Reshaping a nanobody against an ester cyclase

The target is an ester cyclase from a Chloroflexota bacterium, possibly one domain of it: MISKEAMHRVILEHVQAENDNARERVLATYSRHSPVFDDVPSGARYTGGDEIVNNYRHLWDGFPALKREITRWTFGDDSVVIELTLSGKHVGMNRGVPASGRQLELRVIAHFQFDDEGRIQQETAYYDALTFTRQLGIARDTAPTARH

The starting nanobody, numbered sequentially along its chain: QVQLQESGGGLVQAGGSLRLSCAASGGTSSIYAMAWFRQAPGKAREFAAGIDWSGGNTDYEDSVKGRFTISRDNAKNTMYLQMNSLKPEDTAVYYCAALALDDDDYGANNLFYNYWGKGTQVTVSS

All structures and changes in binding described here are predictions, not measurements.

Round 1. What happens when the binder swaps D to E at position 52 and D to Y at 59 in CDR2, plus D to A at 103 in CDR3?

Result: The swaps are predicted to impair binding severely, so the starting design remains the baseline. There, binder D52 rests on target P98, while binder D59 lies against target M93 and R95 and hydrogen-bonds to the backbone of R95 and G96. Binder D103 hardly reaches the target. The variant cannot be placed reliably, so blaming the loss of those bonds is only an inference.

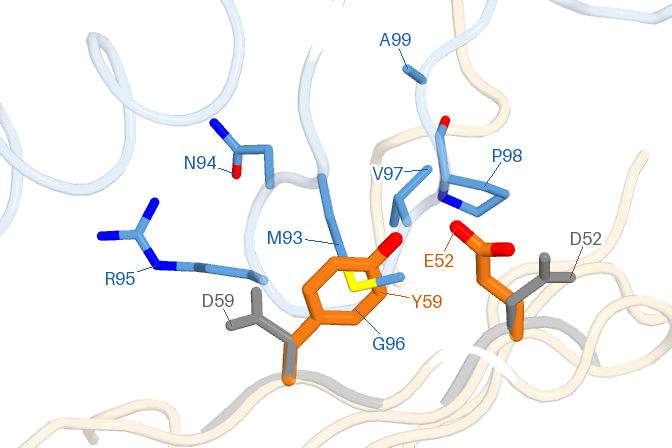
D to Y at 59 and D to E at 52, overlaid on the earlier pose near target M93 to A99, with old side chains gray, new ones orange and target residues blue. Each close-up shows one of several predicted models, with close polar atoms joined by dashes; the description keeps to bonds found in a majority of the models.

Round 2. What about N to R at position 57 in CDR2, with N to W at 109 and N to F at 110 in CDR3?

Result: This design ranks higher and becomes the baseline. Binder N110 had no stable partner, whereas F110 lies on target G43 and A44, small strand residues that plausibly leave room for a flat ring. Binder positions 57 and 109 only graze the target before and after. The pose also shifts, and binder L111 gains a backbone hydrogen bond with target S42 and contact with A44 and R95. No single swap can take the credit.

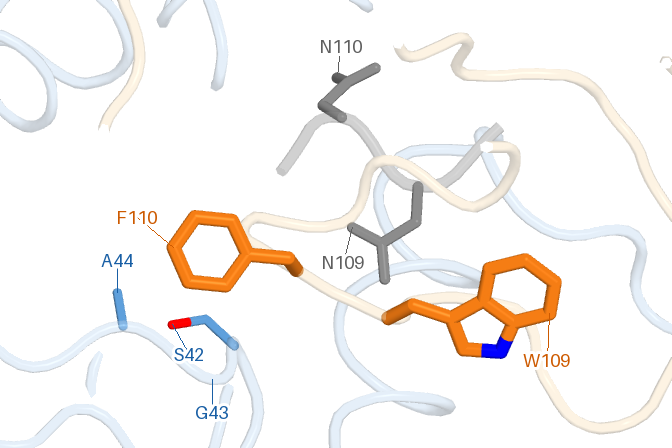
N to F at 110 and N to W at 109 beside target S42, G43 and A44, with the old binder overlaid on the new pose.

Round 3. How does CDR3 respond to L to F at both positions 101 and 111?

Result: The pair is predicted to be strongly deleterious and is dropped. Binder F101 keeps target A139 and R140 but loses I138. Binder F111 meets target N94, giving up A44, R95 and the bond with S42, and neighbouring binder F112 loses target Y127 and T133. The larger rings may be unseating the loop.

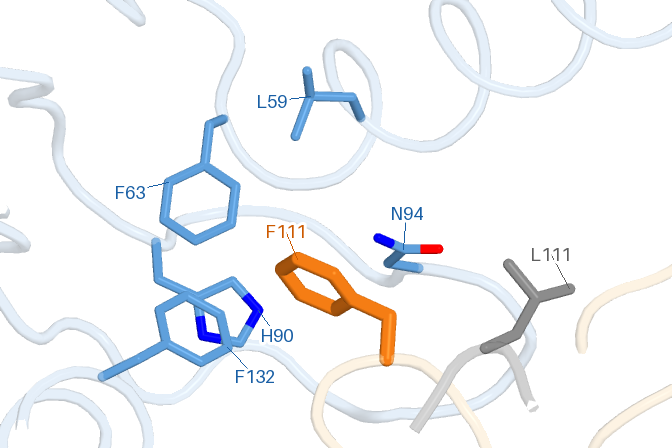
L to F at 111 near target F63, H90, N94 and F132, with the old binder overlaid on the new pose.

Round 4. What follows from D to T at position 103 and F to R at 112, both in CDR3?

Result: The variant ranks far lower, and the baseline stands. Binder F112 had touched target S42, Y127, A129, F132 and T133. In a shifted pose, R112 offers only a hydrogen bond to the backbone of target S42, and a charged group probably suits this partly aromatic patch poorly. Binder T103 also loses the aspartate's contact with target R140.

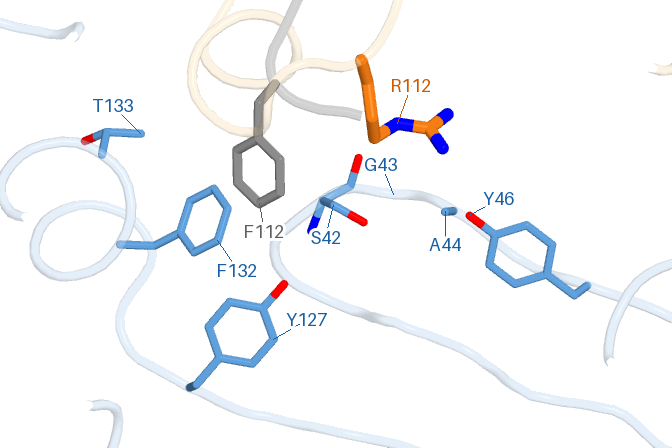
F to R at 112, with target S42, Y127, F132 and T133.

Round 5. How do L to P at position 101 and A to D at 108, again in CDR3, fare?

Result: Together they are predicted to improve binding, and both enter the baseline. Binder P101 keeps only target R140 of the leucine's partners, but binder Y32 now settles against target G137 and I138 and hydrogen-bonds to the G137 backbone. The compact, rigid proline may make room for it. Binder position 108 has no lasting contact either way, so contacts reveal no role for it.

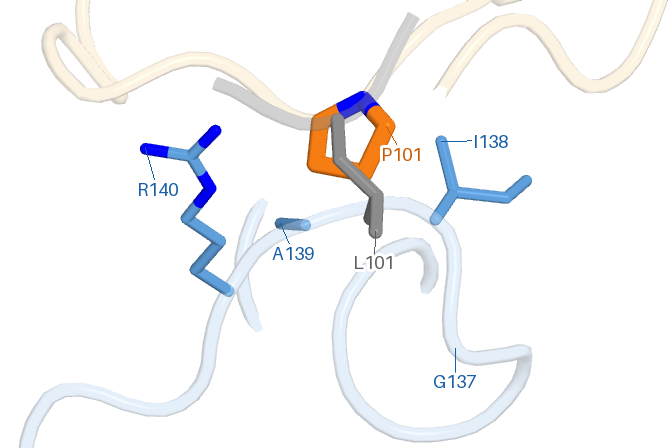
L to P at 101 alongside target G137 to R140.

Round 6. What is the effect of I to L at position 51 and D to Y at 52 in CDR2?

Result: Predicted binding is greatly impaired, and neither swap is kept. Binder Y52 still touches target P98 but lacks the backbone-to-backbone hydrogen bond that D52 makes with target G96 in the baseline. Binder position 51 merely brushes G96 in both designs. Binder A33 loses target V97 and binder Y32 loses target G137, suggesting that the added bulk also disturbs CDR1.

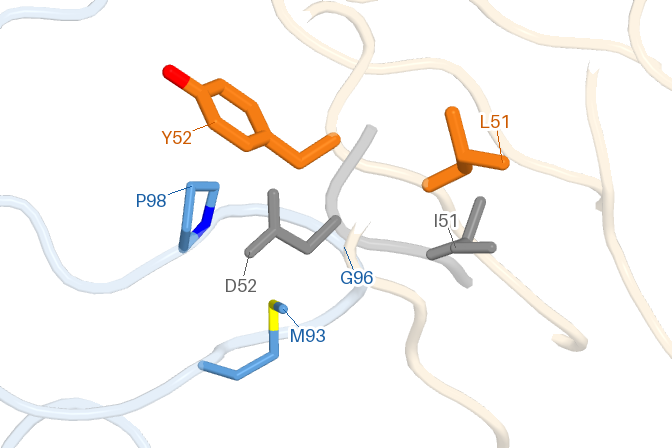
D to Y at 52 and I to L at 51, with target M93, G96 and P98.

Round 7. What if the binder takes G to V at position 50 in CDR2 and F to L at 112 in CDR3?

Result: It ranks far below the baseline, which is unchanged. Binder G50 had just reached target G96, and binder F112 lay against target F132. Valine may crowd the first site and leucine may cover less of the second, but there is no trustworthy pose to test either idea.

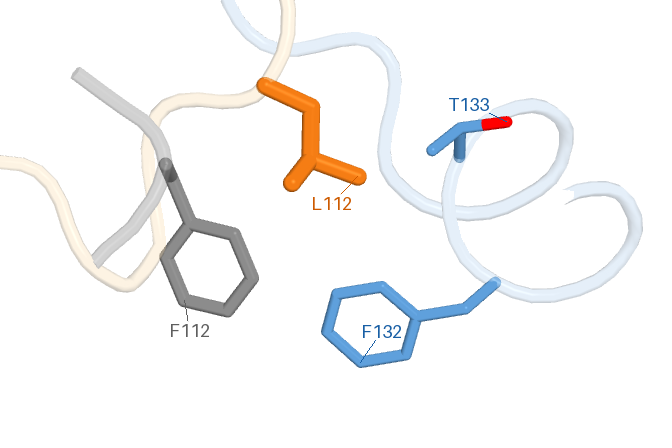
F to L at 112 next to target F132 and T133.

Round 8. Where do I to Y at position 51 in CDR2 and D to W at 103 in CDR3 leave the design?

Result: They are predicted to be deleterious and are set aside. Binder D103 forms a salt bridge with target R140 in the baseline, whereas the uncharged tryptophan scarcely touches it, which may explain the decline. Binder position 51 remains marginal at target G96, and binder Y32 no longer presses against target G137.

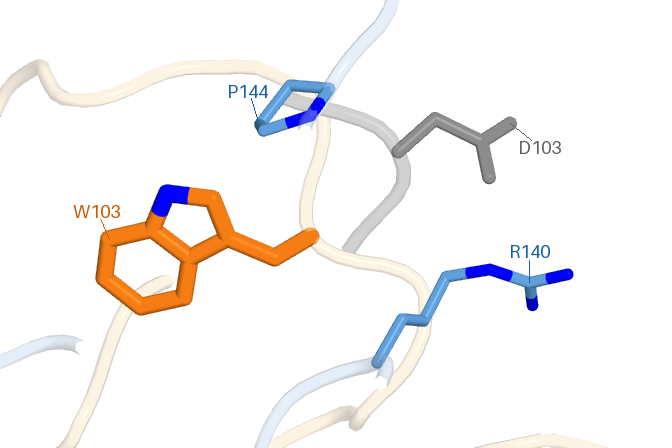
D to W at 103 near target R140 and P144.

Round 9. What comes of three CDR3 swaps, A to Y at position 100, P to W at 101 and L to D at 111?

Result: A large impairment of binding is predicted, so the baseline holds. Binder D111 keeps the backbone bond with target S42 but trades leucine's packing against A44 and R95 for a salt bridge to R95. Such a bridge may not repay the cost of stripping water from the charges. Binder position 101 moves from target R140 to G137, while binder Y32 loses target G137 and I138. Binder position 100 only skims target I138 in either form.

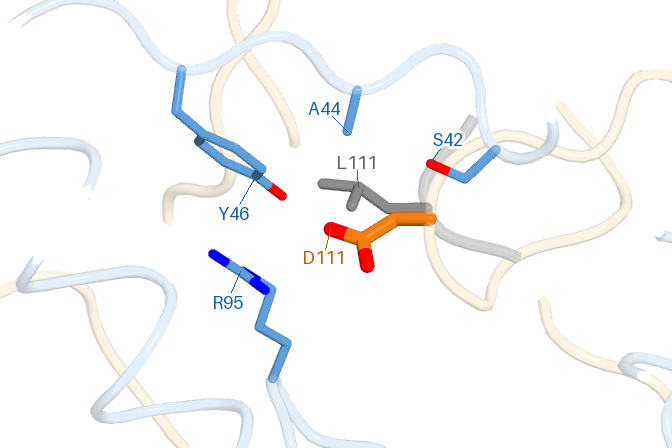
L to D at 111 among target S42, A44, Y46 and R95.

Round 10. How about A to T at position 33 in CDR1, with F to W at 112 and Y to H at 113 in CDR3?

Result: The combination ranks far lower and is discarded. In the baseline, binder A33 and Y113 both touch target V97, Y113 hydrogen-bonds to the backbone of target R95, and binder F112 meets target F132. Histidine may be too short to make that bond, though without a dependable pose the cause stays open.

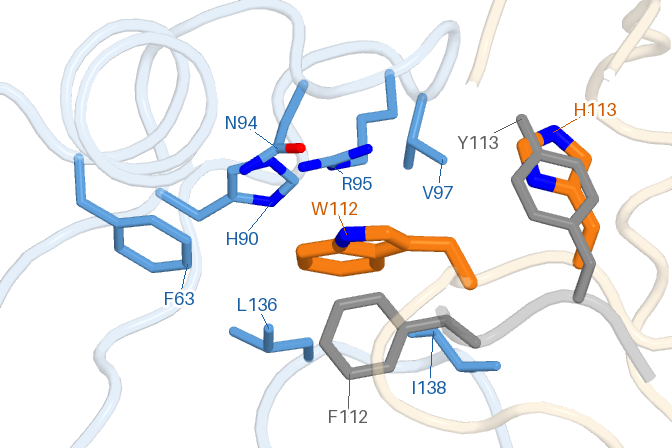
F to W at 112 and Y to H at 113, with target F63, H90, R95, V97 and I138.

Round 11. What do D to N at position 52 in CDR2, and L to A at 99 and P to L at 101 in CDR3, do together?

Result: They are predicted to be highly deleterious, and none is retained. Binder D52 had engaged target G96 and P98, binder L99 target V97 and I138, and binder P101 target R140. Trimming L99 plausibly removes useful nonpolar contact, but the modelled complex is too uncertain to show it.

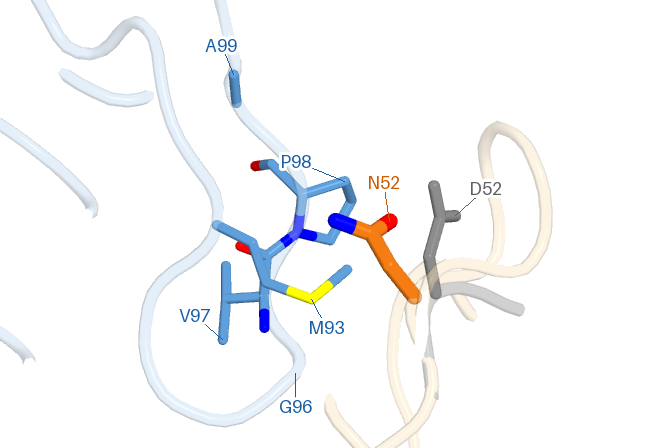
D to N at 52, overlaid on the earlier pose by target G96, V97 and P98.

Round 12. What changes with A to V at position 33 in CDR1 and D to E at 52 in CDR2?

Result: The pair is predicted to be roughly neutral, and the baseline stays. Binder position 33 moves from target V97 to G96, and binder E52 keeps target P98 but loses the G96 bond. New contacts, including binder F47 and D59 with target G96, may offset the losses. Glutamate at 52 is thus tolerated here, so it need not have caused the drop in round 1.

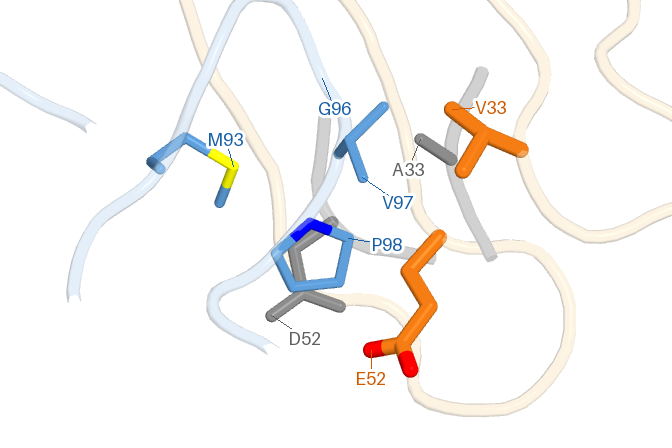
A to V at 33 and D to E at 52 beside target M93, G96, V97 and P98.

Round 13. How does the design do with Y to E at position 32 in CDR1 and P to Y at 101 in CDR3?

Result: The swaps are predicted to be beneficial and make a new baseline. Binder E32 gives up the tyrosine's hold on target G137 and I138 and only grazes P98, while binder Y101 leaves target R140 for G137. Perhaps one ring takes over from the other. Binder D59 exchanges its bonds to the target backbone for a salt bridge with target R57 and a hydrogen bond to H58, though it nears the like-charged target D61. With so much rearranged, the source of the gain is uncertain.

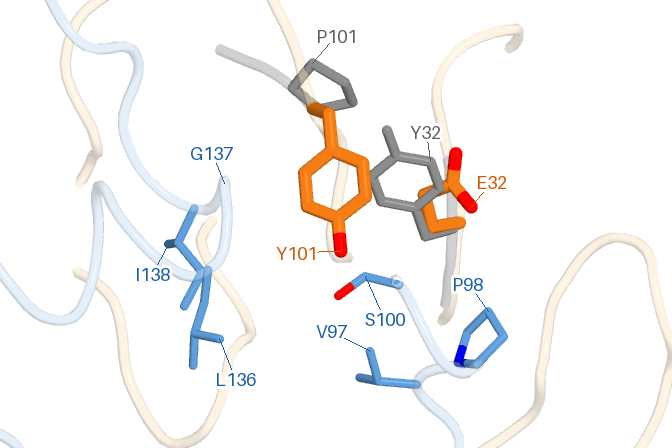
P to Y at 101 and Y to E at 32 near target P98, G137 and I138, with the old binder overlaid on the new pose.

Round 14. What about E to D at position 32 in CDR1, with L to I at 111 and F to I at 112 in CDR3?

Result: This variant ranks far lower and is not carried forward. In the current baseline, binder F112 sits among target F63, H90, N94, V97, L136 and I138. Isoleucine reaches only target V97 and F132, and probably fills this largely nonpolar pocket poorly. Binder I111 regains target A44 and the S42 bond, but binder Y101 loses target G137. Binder position 32 stays peripheral.

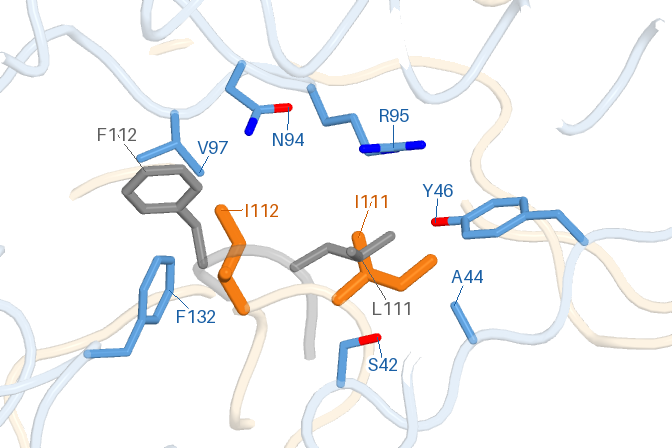
F to I at 112 and L to I at 111, with target S42, A44, R95, V97 and F132.

Round 15. What is the outcome of D to S at position 59 in CDR2 and Y to N at 113 in CDR3?

Result: These swaps are predicted to impair binding sharply, leaving the baseline in place. Binder D59 had made polar links to target R57 and H58, and binder Y113 had bonded to the backbone of target R95 while covering V97. Serine lacks the charge and asparagine lacks the ring and reach, which may matter, although no reliable pose emerges.

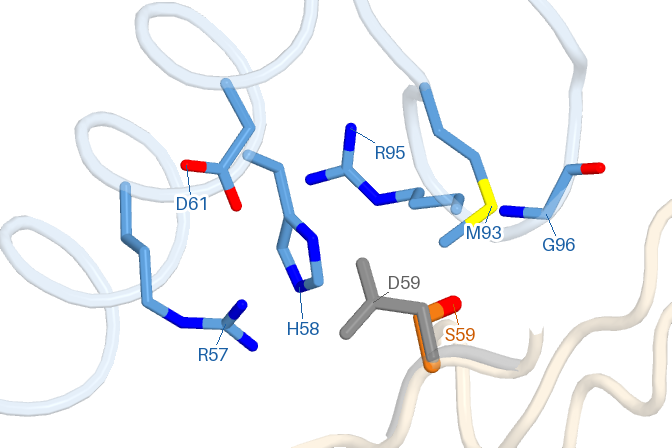
D to S at 59, overlaid on the earlier pose near target R57, H58, D61 and R95.

The best design comes from round 13 and ranks far higher than the start. It carries E32, R57, Y101, D108, W109 and F110: QVQLQESGGGLVQAGGSLRLSCAASGGTSSIEAMAWFRQAPGKAREFAAGIDWSGGRTDYEDSVKGRFTISRDNAKNTMYLQMNSLKPEDTAVYYCAALAYDDDDYGDWFLFYNYWGKGTQVTVSS

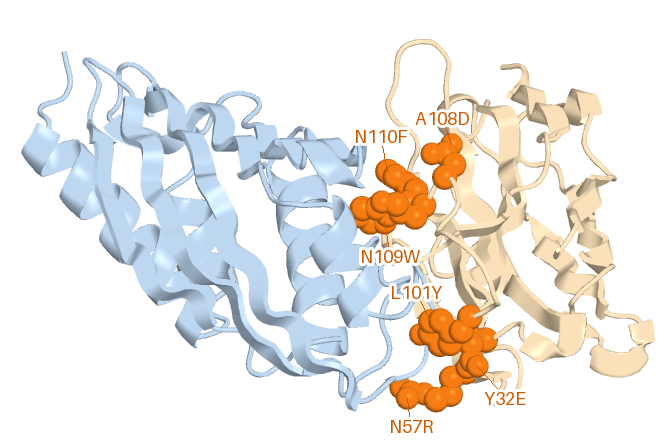
The whole final complex, with the target pale blue, the binder pale orange and side chains that differ from the start as orange spheres.

The predictions favor a binder with an aromatic, nonpolar CDR3. Binder F110 covers target S42 to A44, binder W109 lies against target S42, F132, T133 and I138, and binder Y101 meets target G137. Binder L111 rests on target R95, and binder F112 occupies the pocket around target F63, H90 and L136. Along target R95 to P98, the favored binder has nonpolar A33 and L99 for packing, with D52 and Y113 hydrogen-bonding to the target backbone. Its acidic D59, E61 and D62 face target R57 and H58.

The predictions argue against replacing binder D59, L111, F112 or Y113, or putting a bulky ring at 52. Every variant that does so ranks far lower, although each also carries other swaps, so no position's share is isolated.